Minibinder designs against a PF11697 family protein

The target was a PF11697 family protein from Leptospira, possibly a single domain of it.

Target sequence: MIDKDFLLKVYSETEYILYDFPIIIGVNLINSDLDLLLTKKGVSSWAFLTAWNPGSRIFSSEENRRRNQSLKNKLSDYTLLDGAGKRGDWLEESFLVLGLSSNAALELAEDYEQNAVLVGSVGQTSSLLLTTRFR

Starting binder sequence: SLKYPPVKTPRAEELRKKLAKATNPDALLEFLRAHPDATPSEMAYLVATEPNLPVALYAFNYFKEGMTEEEAKDVFRVLKAR

Predicted starting complex, target first:
């Protein structure tokens, strides 16, 4: 069983990057460059999601790619920006999903067996929501 | 006190160096699958010394499936203390 405090430490030390924008998102931080992007896109809420490595179990690159394609397909009505959760050289491919509500993001994180999901809104600090898998 | 403490042996250090080279999922899986005979103390050493916490967590989750409950508890205490 993974300790909640240990997992929170891992996520707090992770940088959430976007490949096509000079924006780095951190847990529990306001990001004015992200807020500007969201406002220009006409949305207020966002979520940073991945389907990689469910339950913090390592999966192959092929399996992780298939899982992320499945997640992307479920989000076809949303604008997705490609990014990654980054710690040093370790990257986990992810999407910044524009306009996704916190409740919908949490439901998807549950469906893809993730321990947590990062969410936020314009003008607010980002929040790490823990799924029921990580109780 | 730990029944299976992290111990820096030549083999534990060899394993650490190999783990440090595993910078993507396929390389990490290759490393993990290549070492099914790593001892609980060697596993404890790896989770204690791997600077990338997600990688240490992935290694722990992989190795615990081959451990007894007592062994997994000891190795997890090492990881949690990070």
């Amino acid at each position: 069983m993974i300790d909640k405090d240990f997992l929170l430490k891992v996520y707090s030390e992770t940088e959430y990057i976007l490949y096509d924008f000079p924006i780095i998102i951190g847990v529990n931080l306001i990001n004015s460059d992200l807020d500007l992007l969201l406002t220009k896109k006409g949305v207020s809420s966002w979520a940073f999601l991945t389907a990689w490595n469910p339950g913090s179990r390592i999966f192959s690159s092929e399996e992780n790619r298939r899982r992320n394609q499945s997640l992307k397909n479920k989000l076809s009505d949303y604008t997705l920006l490609d990014g990654a959760g980054k710690r040093g050289d370790w990257l986990e491919e992810s999407f910044l999903v524009l306009g996704l509500s916190s409740n919908a993001a949490l439901e998807l994180a549950e469906d893809y067996e993730q321990n947590a999901v990062l969410v936020g809104s314009v003008g607010q600090t980002s929040s790490l929501l823990l799924t029921t898998r990580f109780r | 006190s730990l029944k299976y403490p992290p111990v820096k042996t030549p083999r534990a250090e060899e394993l650490r160096k190999k783990l440090a080279k595993a910078t993507n999922p396929d390389a990490l899986l290759e490393f993990l699958r290549a070492h099914p005979d790593a001892t609980p103390s060697e596993m404890a050493y790896l989770v204690a010394t791997e600077p990338n916490l997600p990688v240490a967590l992935y290694a722990f989750n992989y190795f615990k499936e081959g451990m007894t409950e007592e062994e997994a508890k000891d190795v997890f205490r090492v990881l949690k203390a990070r």

All structures and outcomes here were predicted by computation, and none was measured experimentally.

The first design put tyrosine in place of the binder's His35, a loop residue with no lasting target contact. With this mutation, the binder was predicted to bind far less strongly, so the starting design remained the running best. No reliable binding arrangement emerged, and the contacts did not explain why.

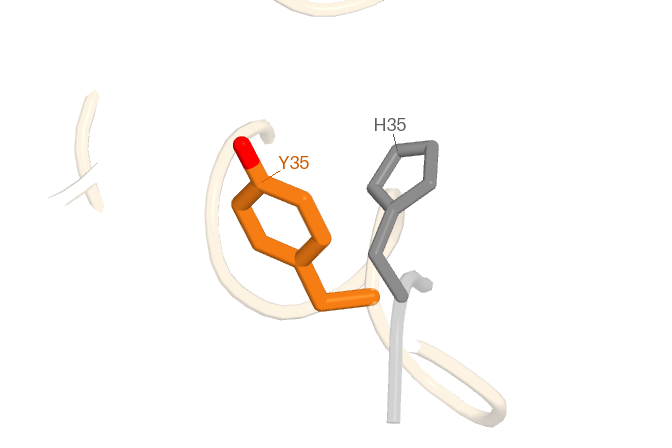
Tyrosine in place of His35, overlaid on the earlier pose, with the old side chain gray, the new one orange and no target residue (blue in other close-ups) near enough to draw. Each close-up shows one of several predicted models, with close polar atoms joined by dashes; the description keeps to bonds found in a majority of the models.

The next design had arginine in place of the binder's Lys80, which formed a salt bridge with target Asp3. The computed verdict was probably no real difference in affinity, and the mutation was dropped. Arginine kept the bridge and added one to target Asp5, suggesting that more charge pairing here offered little.

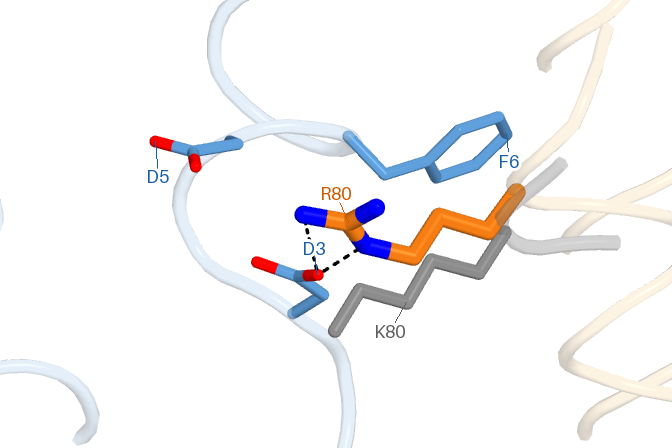
Arginine in place of Lys80, with target Asp3, Asp5 and Phe6.

Another design combined phenylalanine in place of both Asn24 and Leu28 with arginine in place of Pro51. Asn24 had grazed target Trp90, Leu28 had rested on target Ile58 and Trp90, and Pro51 had brushed target Arg87. Modeling suggested that the binder lost affinity, and the running best stood. Phe24 reached Ile58 and Trp90, but Phe28 and the binder's Pro25 lost Trp90, and Arg51 found no steady partner. The rings may have disturbed the packing, though no mutation was isolated.

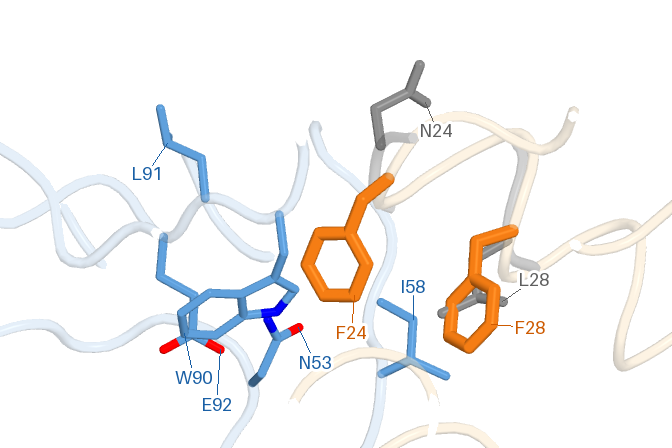
Phenylalanine in place of Asn24 and Leu28, with target Asn53, Ile58, Trp90 and Glu92.

Threonine was then tried in place of the binder's Leu57, which lay against target Ile2, Phe6 and Ser56. Incorporating it sharply reduced predicted affinity, and it was discarded. Thr57 touched only Phe6, probably being too short to span this largely hydrophobic patch.

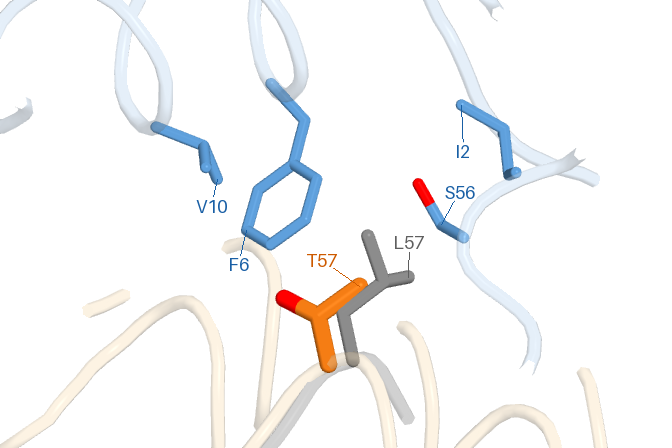
Threonine in place of Leu57, with target Ile2, Phe6, Val10 and Ser56.

The following design put asparagine in place of the binder's Lys80, the salt-bridge partner of target Asp3. This mutant looked like an improvement in the model and became the running best. Asn80 hydrogen-bonded to the backbone of Asp3, and the binder's Phe60 gained contact with target Ile2. A short amide may have let the target's N-terminus settle closer.

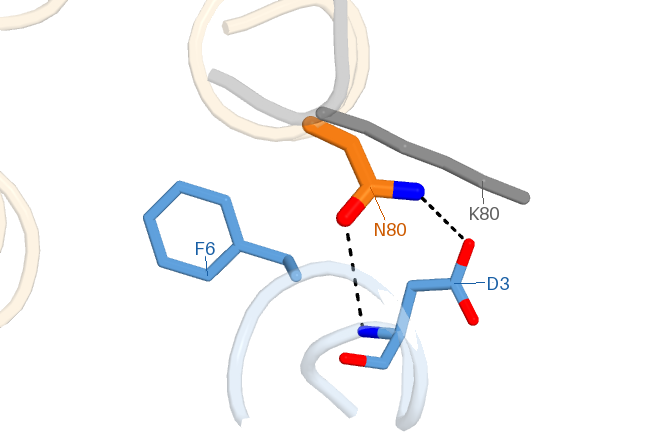
Asparagine in place of Lys80, with target Asp3 and Phe6.

Next came aspartate in place of the binder's Pro25, which sat against target Trp52, Ile58 and Trp90. The edited binder was expected to bind much less strongly and was set aside. Asp25 hydrogen-bonded to target Trp52 and Asn64 but lost Trp90, while the binder's Leu29 lost target Ile58 and Phe59. In these surroundings, the polar bonds apparently did not repay the lost packing.

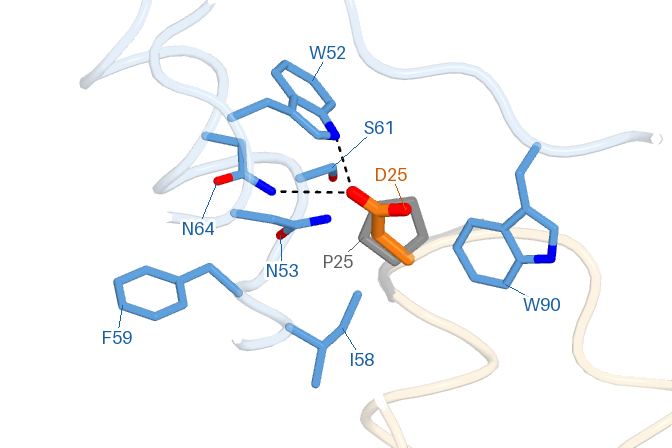
Aspartate in place of Pro25, with target Trp52, Ile58, Asn64 and Trp90.

One design combined aspartate in place of Pro25, tyrosine in place of Pro54 and leucine in place of Tyr58. Besides Pro25's contacts, this involved Pro54's packing on target Val10 and Arg87, and Tyr58's hydrogen bonds to target Asn53 and Glu92 and packing around target Ile58 and Trp90. The model's reading was a probable gain in affinity, and all three mutations joined Asn80 in the running best.

Asp25 now hydrogen-bonded to target Trp52 and Asn53, despite lying near the like charge of Glu92. Tyr54 spread onto Trp90 and bonded to target Ser56 and Glu92, while Leu58 kept the hydrophobic packing. Since Asp25 alone had fared badly, its effect seemed to depend on the other mutations, perhaps because removing Tyr58 freed Asn53.

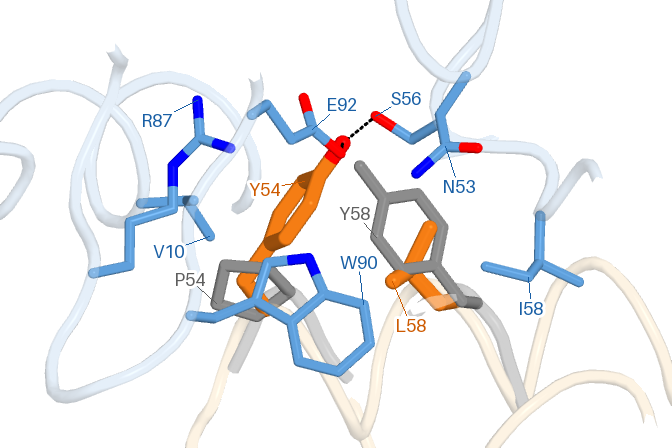
Leucine in place of Tyr58 and tyrosine in place of Pro54, with target Asn53, Ser56, Ile58, Trp90 and Glu92.

The next design had glutamine in place of Leu28, glycine in place of Leu29 and isoleucine in place of Leu58. All three leucines had touched target Ile58, and Leu28 and Leu58 also met target Trp90. Modeling suggested a large loss of affinity, and none was kept. No dependable complex was predicted. Stripping hydrophobic cover from target Ile58 was a plausible cause, although the mutations could not be separated.

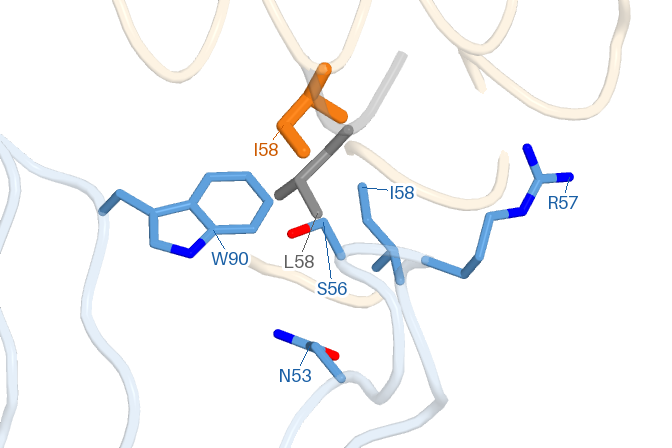
Isoleucine in place of Leu58, with target Ser56, Arg57, Ile58 and Trp90.

Leucine was tried in place of the binder's Tyr62, which also leaned on target Ile58. Incorporating it cut predicted affinity steeply, so Tyr62 stayed. The model could not place the binder with confidence. The ring may have supported the binder's fold as well as the contact.

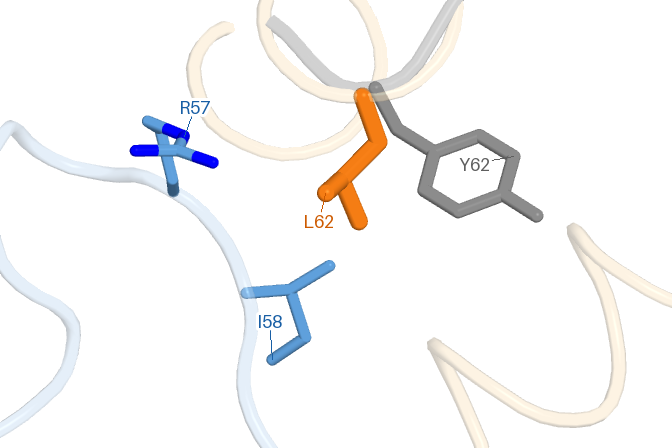
Leucine in place of Tyr62, overlaid on the earlier pose, with target Arg57 and Ile58.

Another design carried serine in place of Asn24, glutamate in place of Asp25 and asparagine in place of Asp26. Asn24 had skimmed target Trp90, Asp25 had bonded to target Trp52 and Asn53, and Asp26 to the side chain and backbone of target Ser61. This mutant looked like a long step backward in the predictions and was dropped. None of the new residues held a target contact, suggesting that the polar bonds depended on precise geometry.

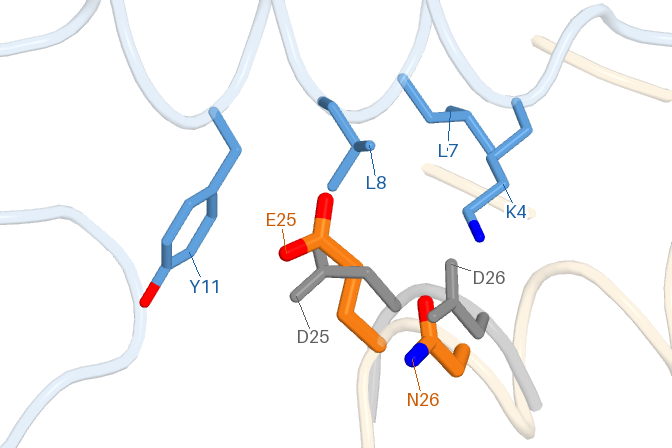
Glutamate in place of Asp25 and asparagine in place of Asp26, with the old binder overlaid on the new pose and target Lys4, Leu7, Leu8 and Tyr11.

Then came asparagine in place of Asp25, tyrosine in place of Phe63 and lysine in place of Asn80. Asp25 had bonded to target Trp52 and Asn53, Phe63 had no steady target contact, and Asn80 had touched target Asp3. So edited, the binder was predicted to bind about as strongly, leaving the running best unchanged. Asn25 bonded to Asn53 and the backbone of target Phe59, Tyr63 stayed off the target, and Lys80 restored its salt bridge. Position 25 seemed not to need a charge, though opposing effects could have canceled.

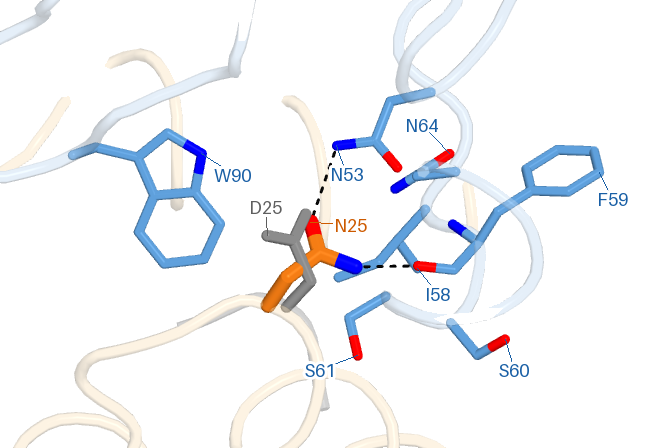
Asparagine in place of Asp25, with target Asn53, Ile58, Phe59 and Trp90.

The following design put leucine in place of the binder's Tyr54, which bonded to target Ser56 and Glu92 and packed against target Val10, Arg87 and Trp90. The computed reading was probably no real change in affinity, and tyrosine was retained. Leu54 still touched Val10, Trp90 and Glu92, so packing likely mattered more than the hydroxyl's bonds.

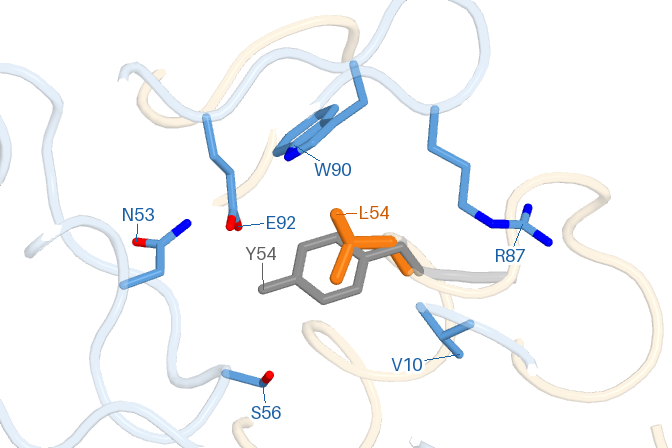
Leucine in place of Tyr54, with target Val10, Ser56, Arg87, Trp90 and Glu92.

Alanine was tried in place of the binder's Asp26, the hydrogen-bond partner of target Ser61. Modeling suggested that the binder lost a great deal of affinity, and the mutation was discarded. Ala26 hardly reached Ser61. That serine begins a helix, where exposed backbone amides welcome an acceptor, which alanine's side chain could not supply.

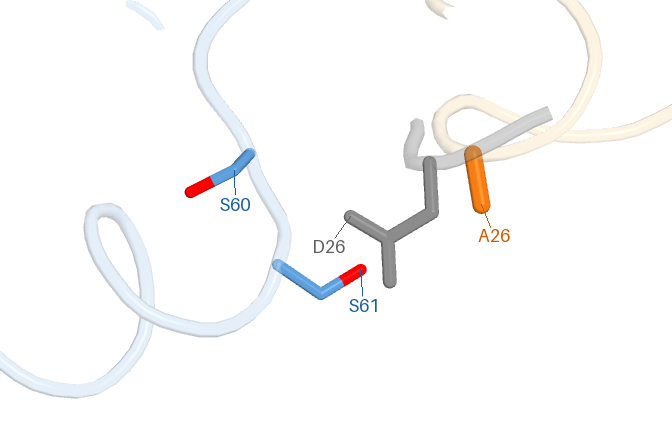
Alanine in place of Asp26, with target Ser60 and Ser61.

Next was glutamate in place of the binder's Leu29, which rested on target Ile58 and Ser60. Incorporating it greatly lowered predicted affinity, so Leu29 stayed. No trustworthy pose was found, probably because a carboxylate was costly to bury against Ile58.

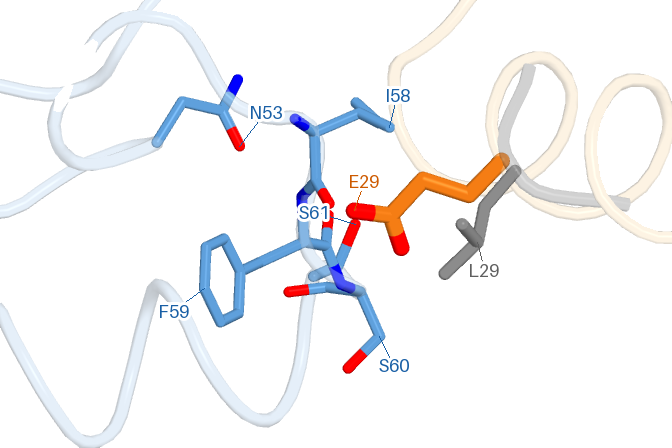
Glutamate in place of Leu29, overlaid on the earlier pose, with target Ile58, Phe59 and Ser60.

One design had threonine in place of Asp26 and tyrosine in place of both Leu57 and Phe60. Asp26 had held target Ser61, Leu57 had covered target Ile2, Phe6 and Ser56, and Phe60 had touched Ile2. This mutant looked like a wash in the model and was not carried forward. Thr26 preserved the Ser61 hydrogen bonds, Tyr57 packed on target Phe6, Leu7 and Ser56 and bonded to target Asp3, and Tyr60 lost contact. Keeping a hydrogen-bonding group at 26 and bulk at 57 apparently sufficed.

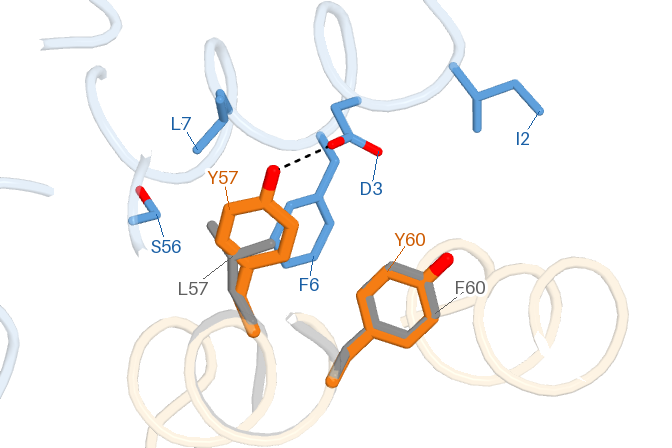
Tyrosine in place of Leu57 and Phe60, with target Ile2, Asp3, Phe6, Leu7 and Ser56.

Aspartate was then tried in place of the binder's Phe76, which lay against target Ile2 and Asp3. With this mutation, the binder was expected to bind more strongly, and it became the running best. Asp76 hydrogen-bonded to the backbone of target Met1, and the binder's Leu79 picked up Ile2. The carboxylate may have suited the positively charged N-terminus, which might not be free in a longer protein.

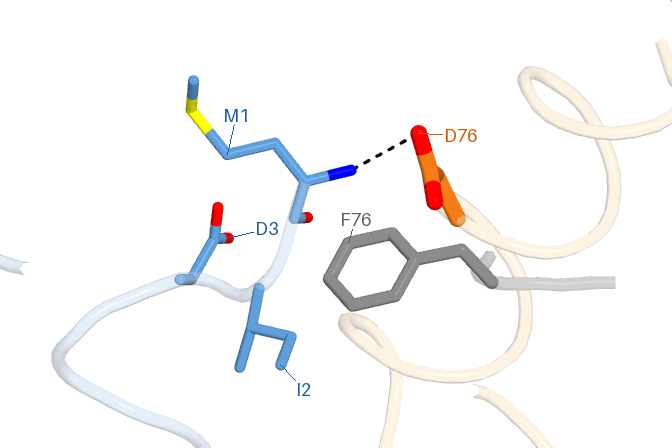
Aspartate in place of Phe76, with target Met1, Ile2 and Asp3.

Another design combined alanine in place of Leu29, phenylalanine in place of Tyr54 and lysine in place of Asn80. Leu29 had covered target Ile58, Phe59 and Ser60, Tyr54 had bonded to target Asn53 and Glu92, and Asn80 to target Met1 and Asp3. The computed verdict was a probable large loss of affinity, and the running best stood. Ala29 only grazed Ile58, Phe54 lost the hydrogen bonds and target Trp90, and Lys80 merely touched Asp3. Shrinking Leu29 fitted earlier losses at that position, but all three mutations could have contributed.

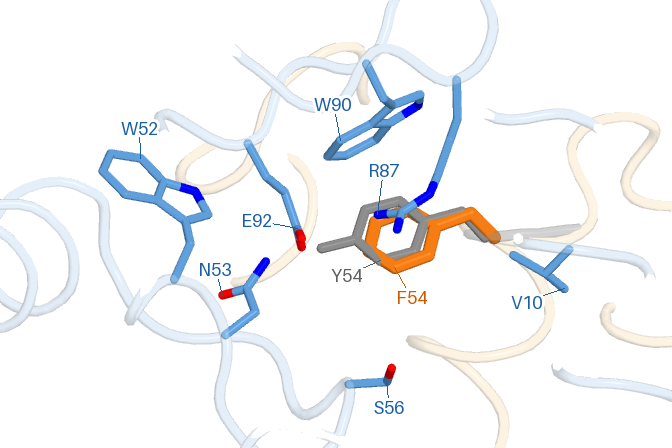
Phenylalanine in place of Tyr54, with target Val10, Asn53, Arg87, Trp90 and Glu92.

The best design overall carried Asp25, Tyr54, Leu58, Asp76 and Asn80. It was predicted to bind far better than the starting design, with a confidently modeled interface.

Final binder sequence: SLKYPPVKTPRAEELRKKLAKATNDDALLEFLRAHPDATPSEMAYLVATEPNLYVALLAFNYFKEGMTEEEAKDVDRVLNAR

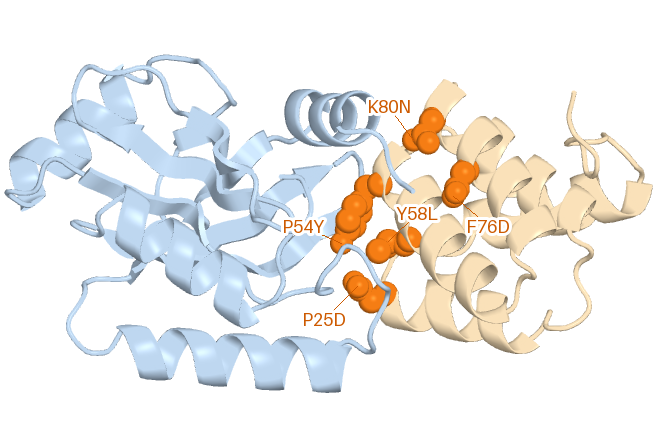
The whole final complex, with the target pale blue, the binder pale orange and the side chains that differ from the start as orange spheres.

The predictions favored hydrophobic cover over target Ile58 and Trp90, supplied by binder Leu28, Leu29, Leu58 and Tyr62, with tyrosine or leucine at 54. Target Phe6 called for a large side chain at binder position 57, supported by Leu53 and Leu79. Short polar residues suited the edges: aspartate or possibly threonine at binder position 26 for target Ser61, and Asp76 and Asn80 for the target's N-terminal backbone. Aspartate or asparagine at binder position 25, facing target Asn53, did well only in designs that also carried Tyr54 and Leu58.

The predictions argued against a small or charged residue at binder position 29, threonine at 57, leucine at 62, loss of the hydrogen bonds at 26 and, for reasons the contacts left unclear, tyrosine at 35. An extra salt bridge from binder position 80 brought no predicted benefit.